Changing a minibinder against a Sphingomonas ATPase

The target was a protein from Sphingomonas listed as an ATPase, possibly just one domain of it. Its site combined a stretch of β-sheet, rich in charged and polar side chains, with the neighboring loops.

Target sequence: MGHIRFGSDQAVLAVVQGDRTDSVSRVILATPRTLFRTFMDAEMLASWRTPDEMTSRISHFEPSVGGGYSMLLRHGQDAPPTAGRTRTREDEIEVRFITLLPDELVVEEVHFLSLDPAFAEPMMLTTRLEPTRDGTKVTLTVSNVPSVMPADDHHDRLAAALRSLARLTE

The starting binder had 76 residues and faced the site with two helices.

Starting sequence: MRRLRINLTPEEAEAARRFFEEELRDLREFREGLARLLERASGGDRREIKALIAATIEMMRQVVRIAHYVLAGSRR

Modelled complex:
Amino acid sequence: MGHIRFGSDQAVLAVVQGDRTDSVSRVILATPRTLFRTFMDAEMLASWRTPDEMTSRISHFEPSVGGGYSMLLRHGQDAPPTAGRTRTREDEIEVRFITLLPDELVVEEVHFLSLDPAFAEPMMLTTRLEPTRDGTKVTLTVSNVPSVMPADDHHDRLAAALRSLARLTE
Amino acid sequence: MRRLRINLTPEEAEAARRFFEEELRDLREFREGLARLLERASGGDRREIKALIAATIEMMRQVVRIAHYVLAGSRR
């Protein structure tokens, strides 16, 4: 099924839709080793991965390739009862560690335990740690981002996560 | 993603959705029971209980995947 040529850009746009990838970076004044260790402790990981307006609990934490964790995210009382991705105040996420390269790279496969079709496919979260003169450039890249997640809001949350990581490690 | 080609009636879709939600709830409860057992376990039992937790999580993923397959074409 190839492109339909009508002399209109609208037909091309309809054919070119694909998976969305969102990415943010920040130079953090900590070593790659210090930053990598925040993935190896459930309390540290939860502290920087939980949005400020939410609370969370990580359980079943196994920080090895093929291992992972369960994370329950809960919206505050100010949010609508359907604010979570599962149409409740809570989101339940199962994460698998696909790659753990010490001090360099973490790849996580993120599954929503939700019957909402917008979240049927897993997201892939990549964290890259690149040493610099003054610190470490940390890049968060998320692929397969559901289109229902507004890009500006998602970029803001990723940037906030990196600010929290800086507060934890600097 | 693959999906069931036959359209369910609204009543059938609601019944199926309720079924999958109940299955997930039951598996979640079992997983949490295993987690509590793990807190008291030692030695080789810890390895076995962790394996059971991992298997339960995989079952939950499969229930979700099957639910999406069955419900993808339903009326909403």
């Amino acid at each position: 099924m190839g492109h339909i040529r009508f002399g209109s850009d609208q037909a091309v746009l309809a054919v070119v839709q694909g998976d969305r990838t969102d990415s943010v970076s920040r130079v953090i004044l900590a070593t790659p080793r210090t930053l990598f260790r925040t993935f190896m402790d459930a309390e540290m990981l939860a502290s920087w991965r939980t949005p400020d307006e939410m609370t969370s609990r990580i359980s079943h934490f196994e920080p090895s390739v093929g291992g992972g964790y369960s994370m329950l995210l809960r919206h505050g009382q100010d949010a609508p009862p359907t604010a979570g991705r599962t149409r409740t105040r809570e989101d339940e996420i199962e994460v698998r560690f696909i790659t753990l390269l010490p001090d360099e790279l973490v790849v996580e496969e993120v599954h929503f335990l939700s019957l909402d079709p917008a979240f049927a496919e897993p997201m892939m979260l990549t964290t890259r740690l690149e040493p610099t003169r003054d610190g470490t450039k940390v890049t968060l890249t998320v692929s397969n981002v559901p289109s229902v997640m507004p890009a500006d809001d998602h970029h803001d949350r990723l940037a906030a996560a990196l600010r929290s990581l800086a507060r934890l490690t600097e | 993603m693959r999906r069931l080609r036959i359209n369910l009636t609204p009543e059938e879709a609601e019944a199926a959705r309720r079924f999958f939600e109940e299955e997930l709830r039951d598996l979640r409860e079992f997983r949490e029971g295993l987690a509590r057992l793990l807190e008291r376990a030692s030695g080789g039992d810890r390895r076995e209980i962790k394996a059971l937790i991992a298997a339960t999580i995989e079952m939950m993923r499969q229930v979700v995947r099957i639910a999406h397959y069955v419900l993808a074409g339903s009326r909403r």

On the target, the strands supplied Ser70, Glu92, Glu94, Arg96, His111 and Phe112, while the loops supplied His60, Glu62, Arg87 and much of the segment from Leu113 to Glu121. All structures and outcomes here came from computational prediction, and none was confirmed by experiment. Each variant was compared with its parent, the best design up to that point.

Arg31Leu + Glu58Gln left predicted binding about the same. In the binder's first helix, Arg31 had rested against the target's His60 and formed salt bridges with Glu92 and Glu94; leucine kept only the histidine contact. In the second helix, Gln58 gave up the salt bridge to the target's Arg96. These ion pairs seemed dispensable, perhaps because water competes well for exposed charges. The starting design remained the parent.

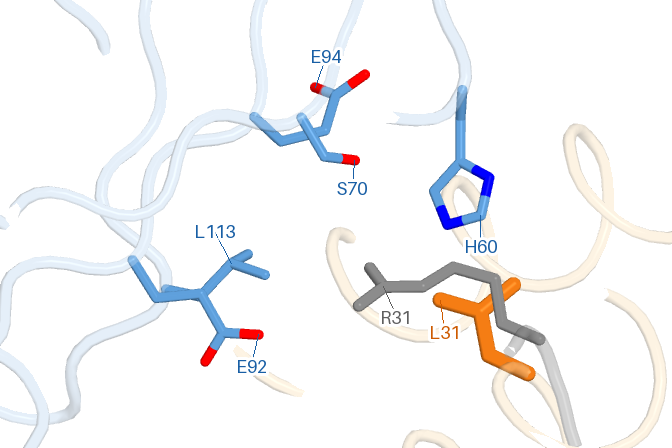
Arg31Leu beside the target's His60, Ser70, Glu92, Glu94 and Leu113, with the old side chain gray, the new one orange and target residues blue. Throughout, dashed lines are the polar contacts of just the one model drawn; a bond that most other predictions lack is treated as absent in the text.

Arg31Gln + Ile53Phe was a poorer predicted binder. Gln31 made no lasting contact with the target, while Phe53, in the second helix, lay against His60 as isoleucine had. The binder shifted, bringing its Ala54 onto His60 but breaking the salt bridge from its Lys50 to the target's Glu62. Either change could have been responsible, and neither was kept.

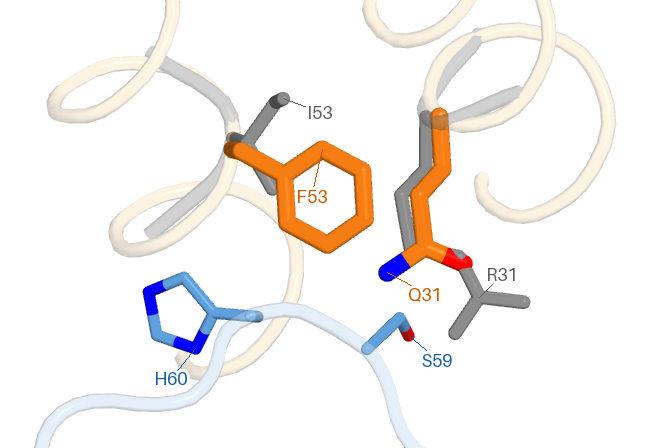
Arg31Gln + Ile53Phe near the target's Ser59 and His60, with the old binder laid onto the new pose.

Lys50Glu was roughly neutral by the score. Reversing this charge in the second helix removed the pairing with the target's Glu62, and the new glutamate only grazed His60. The binder settled differently, losing some contacts but gaining others, including a salt bridge from its Glu32 to the target's Arg87. That trade may have offset the loss. The parent kept its lysine.

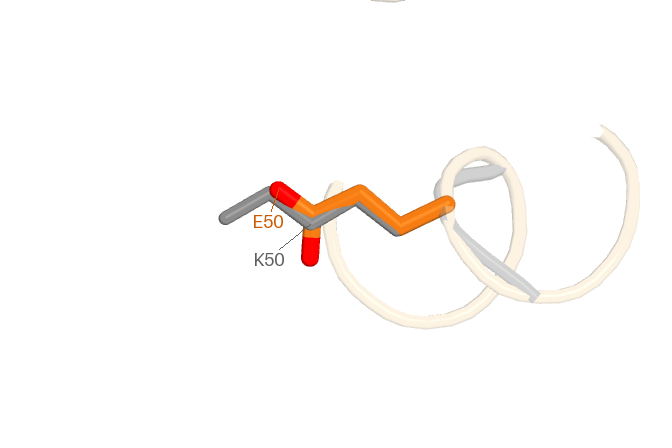
Lys50Glu, with the old binder laid onto the new pose and no target residue near enough to draw.

Arg31Tyr was computed to be unfavorable. Tyrosine hydrogen-bonded to the target's Ser59 and Ser70, but it gave up arginine's salt bridges and its packing on His60, and the pose moved. Since leucine had been tolerated without a charge, the rigid ring or the lost histidine contact was the likelier problem. The change was dropped.

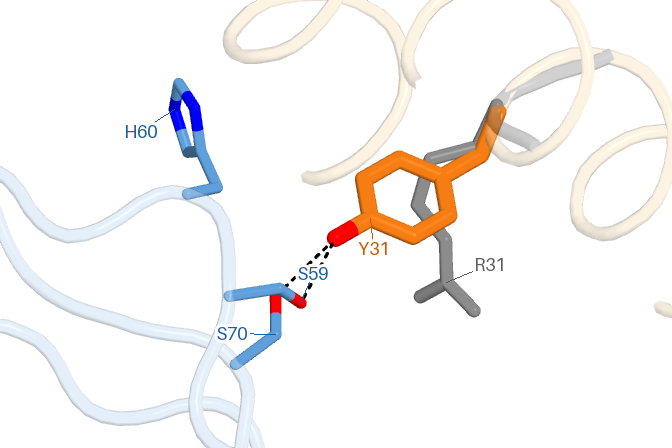
Arg31Tyr with the target's Ser59, His60 and Ser70, the old binder laid onto the new pose.

Ala13Lys + His68Trp was far inferior by the score, and the model could no longer place the binder with confidence. Ala13, in the first helix, had made no regular target contact. His68, late in the second, had hydrogen-bonded to the backbone of the target's Ser114 and nestled against Leu115, Asp116 and Ala120. A bulkier ring in that loop was the natural suspect, though the lysine could not be excluded. Both were discarded.

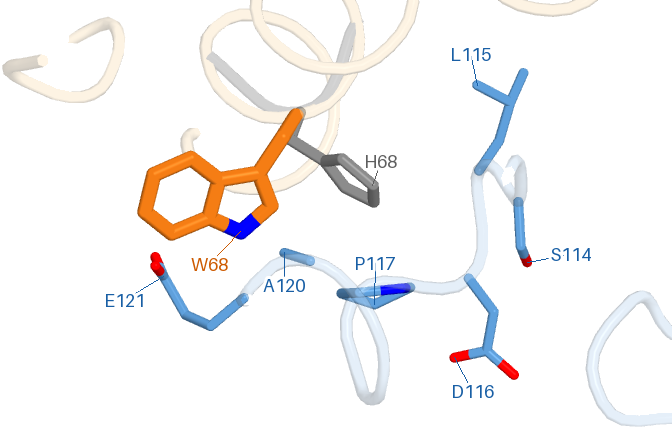
His68Trp by the target's Ser114 to Pro117, Ala120 and Glu121, with the variant laid onto the earlier design's pose.

Phe20Tyr + Val64Ala was predicted to impair binding severely, leaving no reliable pose. Val64, in the second helix, had packed against the target's Leu113, and Phe20, in the first, had just brushed Leu115. Shrinking one side chain and adding a hydroxyl to the other may have weakened this hydrophobic patch or the binder's own packing. The two effects could not be separated, and the parent stood.

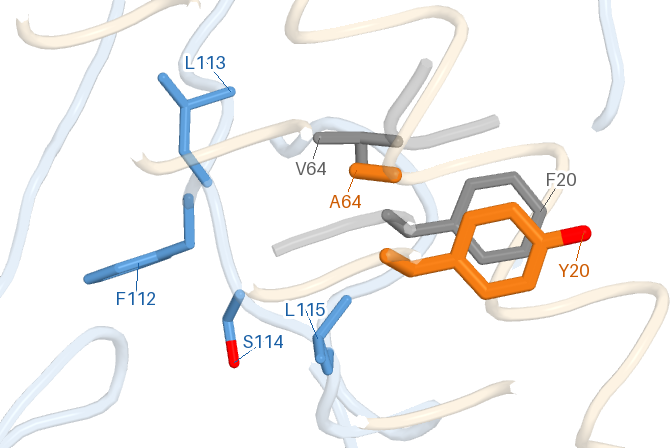
Val64Ala and Phe20Tyr near the target's Phe112, Leu113, Ser114 and Leu115.

Arg61Glu gave a much poorer predicted binder, with no trustworthy placement. Arg61, midway along the second helix, had packed on the target's His111 while sitting close to the like-charged Arg96. On paper, glutamate might have paired with that arginine. However, the target's Glu94 was also nearby, so the change may have introduced a new repulsion while sacrificing packing. It was not retained.

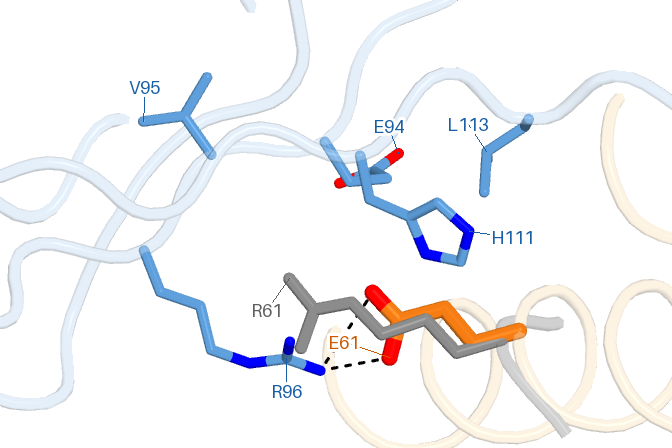
Arg61Glu facing the target's Glu94, Val95, Arg96, His111 and Leu113.

Arg28Leu was inferior by the score. Arg28, in the first helix, had both leaned on the target's Glu92 and formed a salt bridge with it. Leucine preserved the touch but offered the carboxylate no partner. The binder moved, gaining contacts with the target's Leu115 and Ser70 while its Arg61 left His111. This suggested that the charge at position 28 helped set the pose, and arginine stayed.

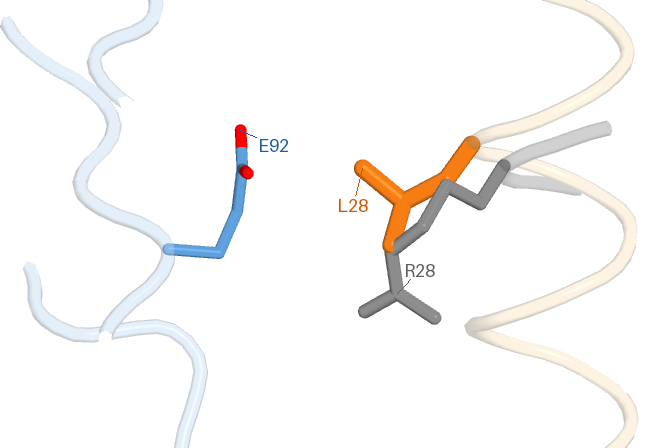
Arg28Leu next to the target's Glu92.

Arg31Lys made little difference to predicted binding. Lysine kept the positive charge but only skimmed the target's His60, Glu92 and Glu94. As with leucine, losing firm salt bridges from this position appeared to cost little. The parent was unchanged.

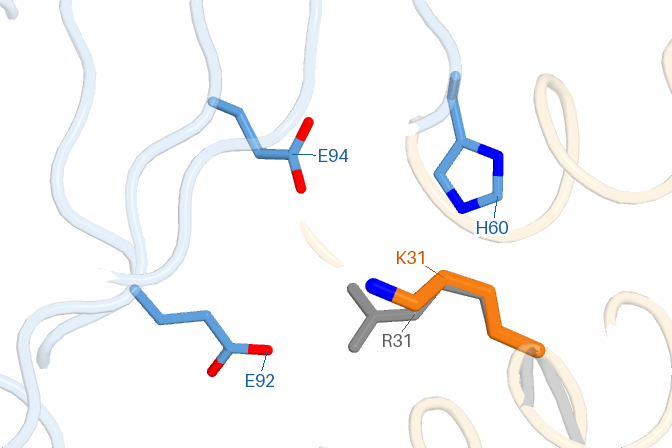
Arg31Lys with the target's His60, Glu92 and Glu94, the old binder laid onto the new pose.

Arg61Ala was predicted to impair binding. Alanine removed the like charge beside the target's Arg96, but it lost His111 and scarcely reached Leu113. As the pose shifted, the binder's Arg31 and Lys50 lost their salt bridges to Glu94 and Glu62, and its His68 came away from Asp116. The position apparently needed enough bulk to meet the sheet, so alanine was set aside.

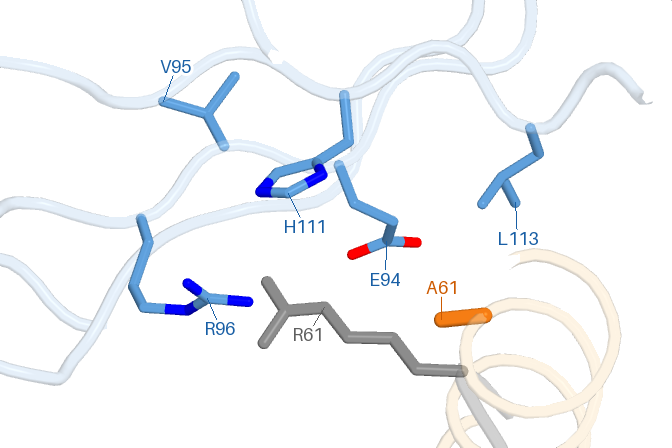
Arg61Ala opposite the target's Glu94, Val95, Arg96, His111 and Leu113.

Ile57Thr + Arg61Leu was computed to be favorable. Leu61 packed against the target's His111 and also Glu94, without bringing a positive charge near Arg96. One turn away, Thr57 kept isoleucine's contact with Glu94 using a smaller, more polar side chain. The binder's Arg31 exchanged its Glu92 salt bridge for hydrogen bonds to His60 and Ser70. Uncharged bulk at 61 would fit the results with glutamate and alanine, but threonine may have contributed too. This variant became the parent.

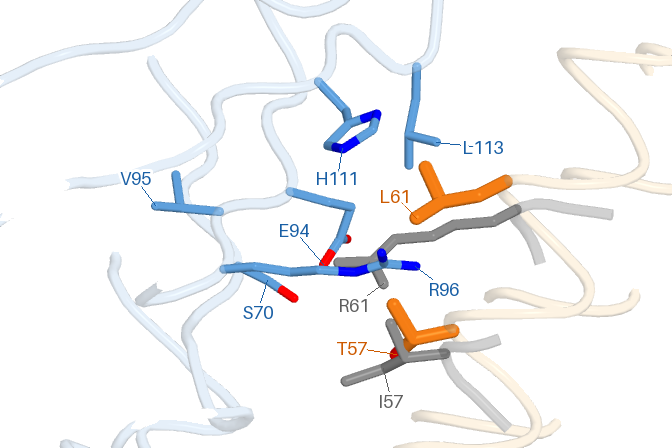
Arg61Leu and Ile57Thr with the target's Ser70, Glu94, Val95, Arg96, His111 and Leu113.

Glu21Arg + Met60Leu came out about level with the new parent by the score. Position 21, in the first helix, only grazed the target's Leu115 with either charge. In the second helix, Met60 had packed on the target's Leu113, which the shorter leucine hardly reached. Both positions seemed to allow some latitude, but neither change was carried forward.

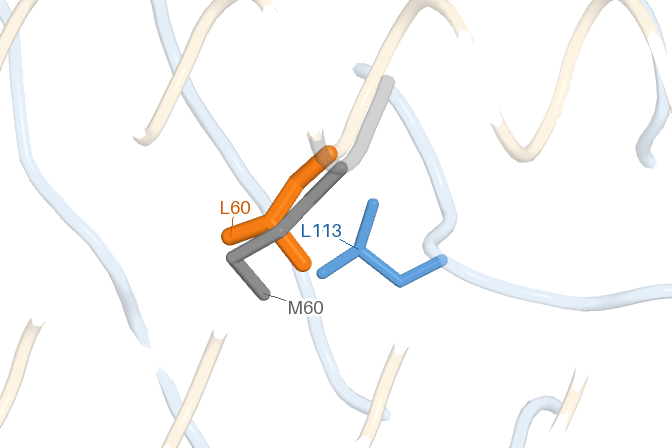
Met60Leu beside the target's Leu113.

Ile53Tyr + Arg65Gln was a poorer predicted binder. Tyr53 stayed against the target's His60 and added hydrogen bonds to Ser59 and Ser70, while Gln65, in the second helix, removed a like charge near Arg96 and made no stable contact. Although both looked helpful locally, the binder's Arg31 lost its hold on His60 and its Lys50 no longer packed on Glu62. The larger ring may have crowded these neighbors, though it was not tested alone. The pair was dropped.

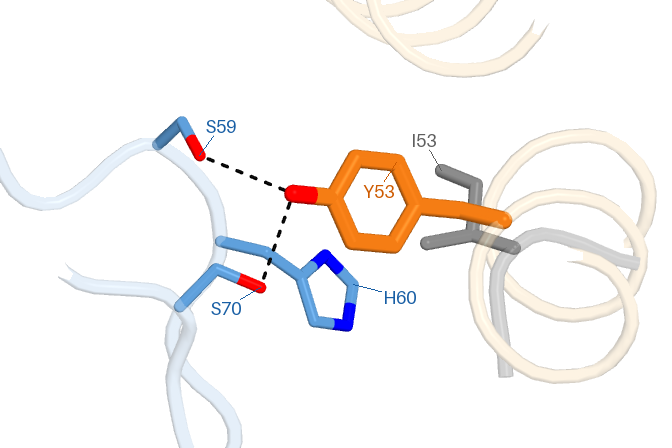
Ile53Tyr among the target's Ser59, His60 and Ser70.

His68Trp + Gly73Ala was computed to be strongly unfavorable. Tryptophan hydrogen-bonded to the target's backbone at Pro117 instead of Ser114. It packed on Pro117 and Ala120 but lost Leu115 and Asp116, and the binder shifted. Position 73, at the end of the second helix, had no persistent target contact before or after. Both Trp68 variants had now fared very badly, suggesting that the loop suited the smaller histidine, although each carried a second change. The parent was retained.

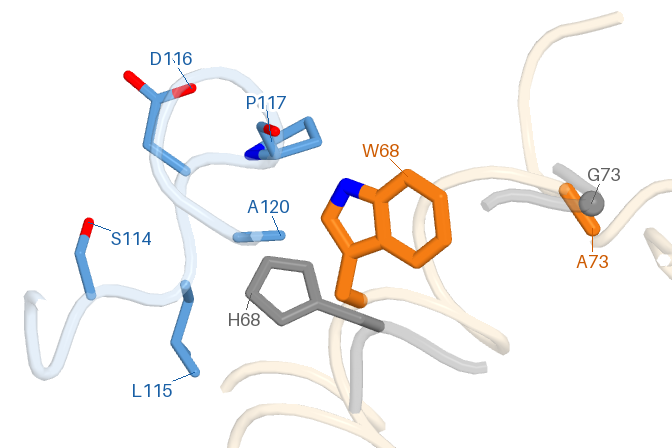
His68Trp and Gly73Ala with the target's Ser114, Leu115, Asp116, Pro117 and Ala120.

Gln62Ala was predicted to improve binding. Neither side chain at this position in the second helix made a consistent target contact, so the contacts did not explain the gain. The pose shifted, and alanine's preference for helices may have played an indirect part. The change was kept.

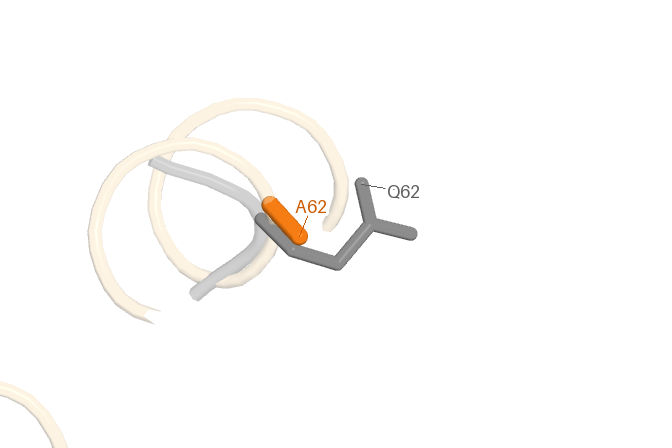
Gln62Ala, with no target residue close enough to be drawn.

The best design overall therefore carried Ile57Thr + Arg61Leu + Gln62Ala. It was far superior to the start by the score, and its interface was predicted with confidence.

Final sequence: MRRLRINLTPEEAEAARRFFEEELRDLREFREGLARLLERASGGDRREIKALIAATTEMMLAVVRIAHYVLAGSRR

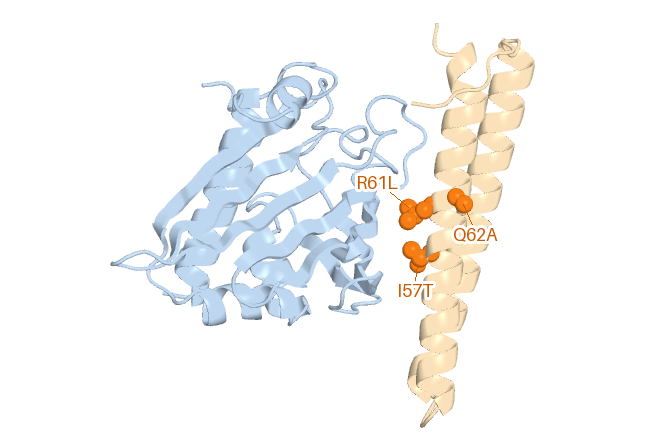
The whole final complex, with the target pale blue, the binder pale orange and the side chains that differ from the start as orange spheres.

For this target, the predictions favored a second helix that packed closely along the sheet and the adjoining loop. That meant uncharged bulk at binder position 61 against the target's Glu94 and His111, with threonine at 57 and alanine at 62. It also meant keeping Val64 on the target's Leu113, Ile53 on His60, and His68 hydrogen-bonded to the Ser114 backbone, although the evidence for these came from paired changes. Among the salt bridges, the one from the binder's Arg28 to Glu92 looked most worth preserving; those from positions 31, 50 and 58 could be lost with little predicted cost.

The predictions argued against glutamate or alanine at 61, leucine at 28 and tyrosine at 31. Less conclusively, they disfavored aromatic rings at 53, tryptophan at 68 and a smaller side chain at 64. New hydrogen bonds from large rings brought no predicted gain in any variant, and each came with the loss of existing packing.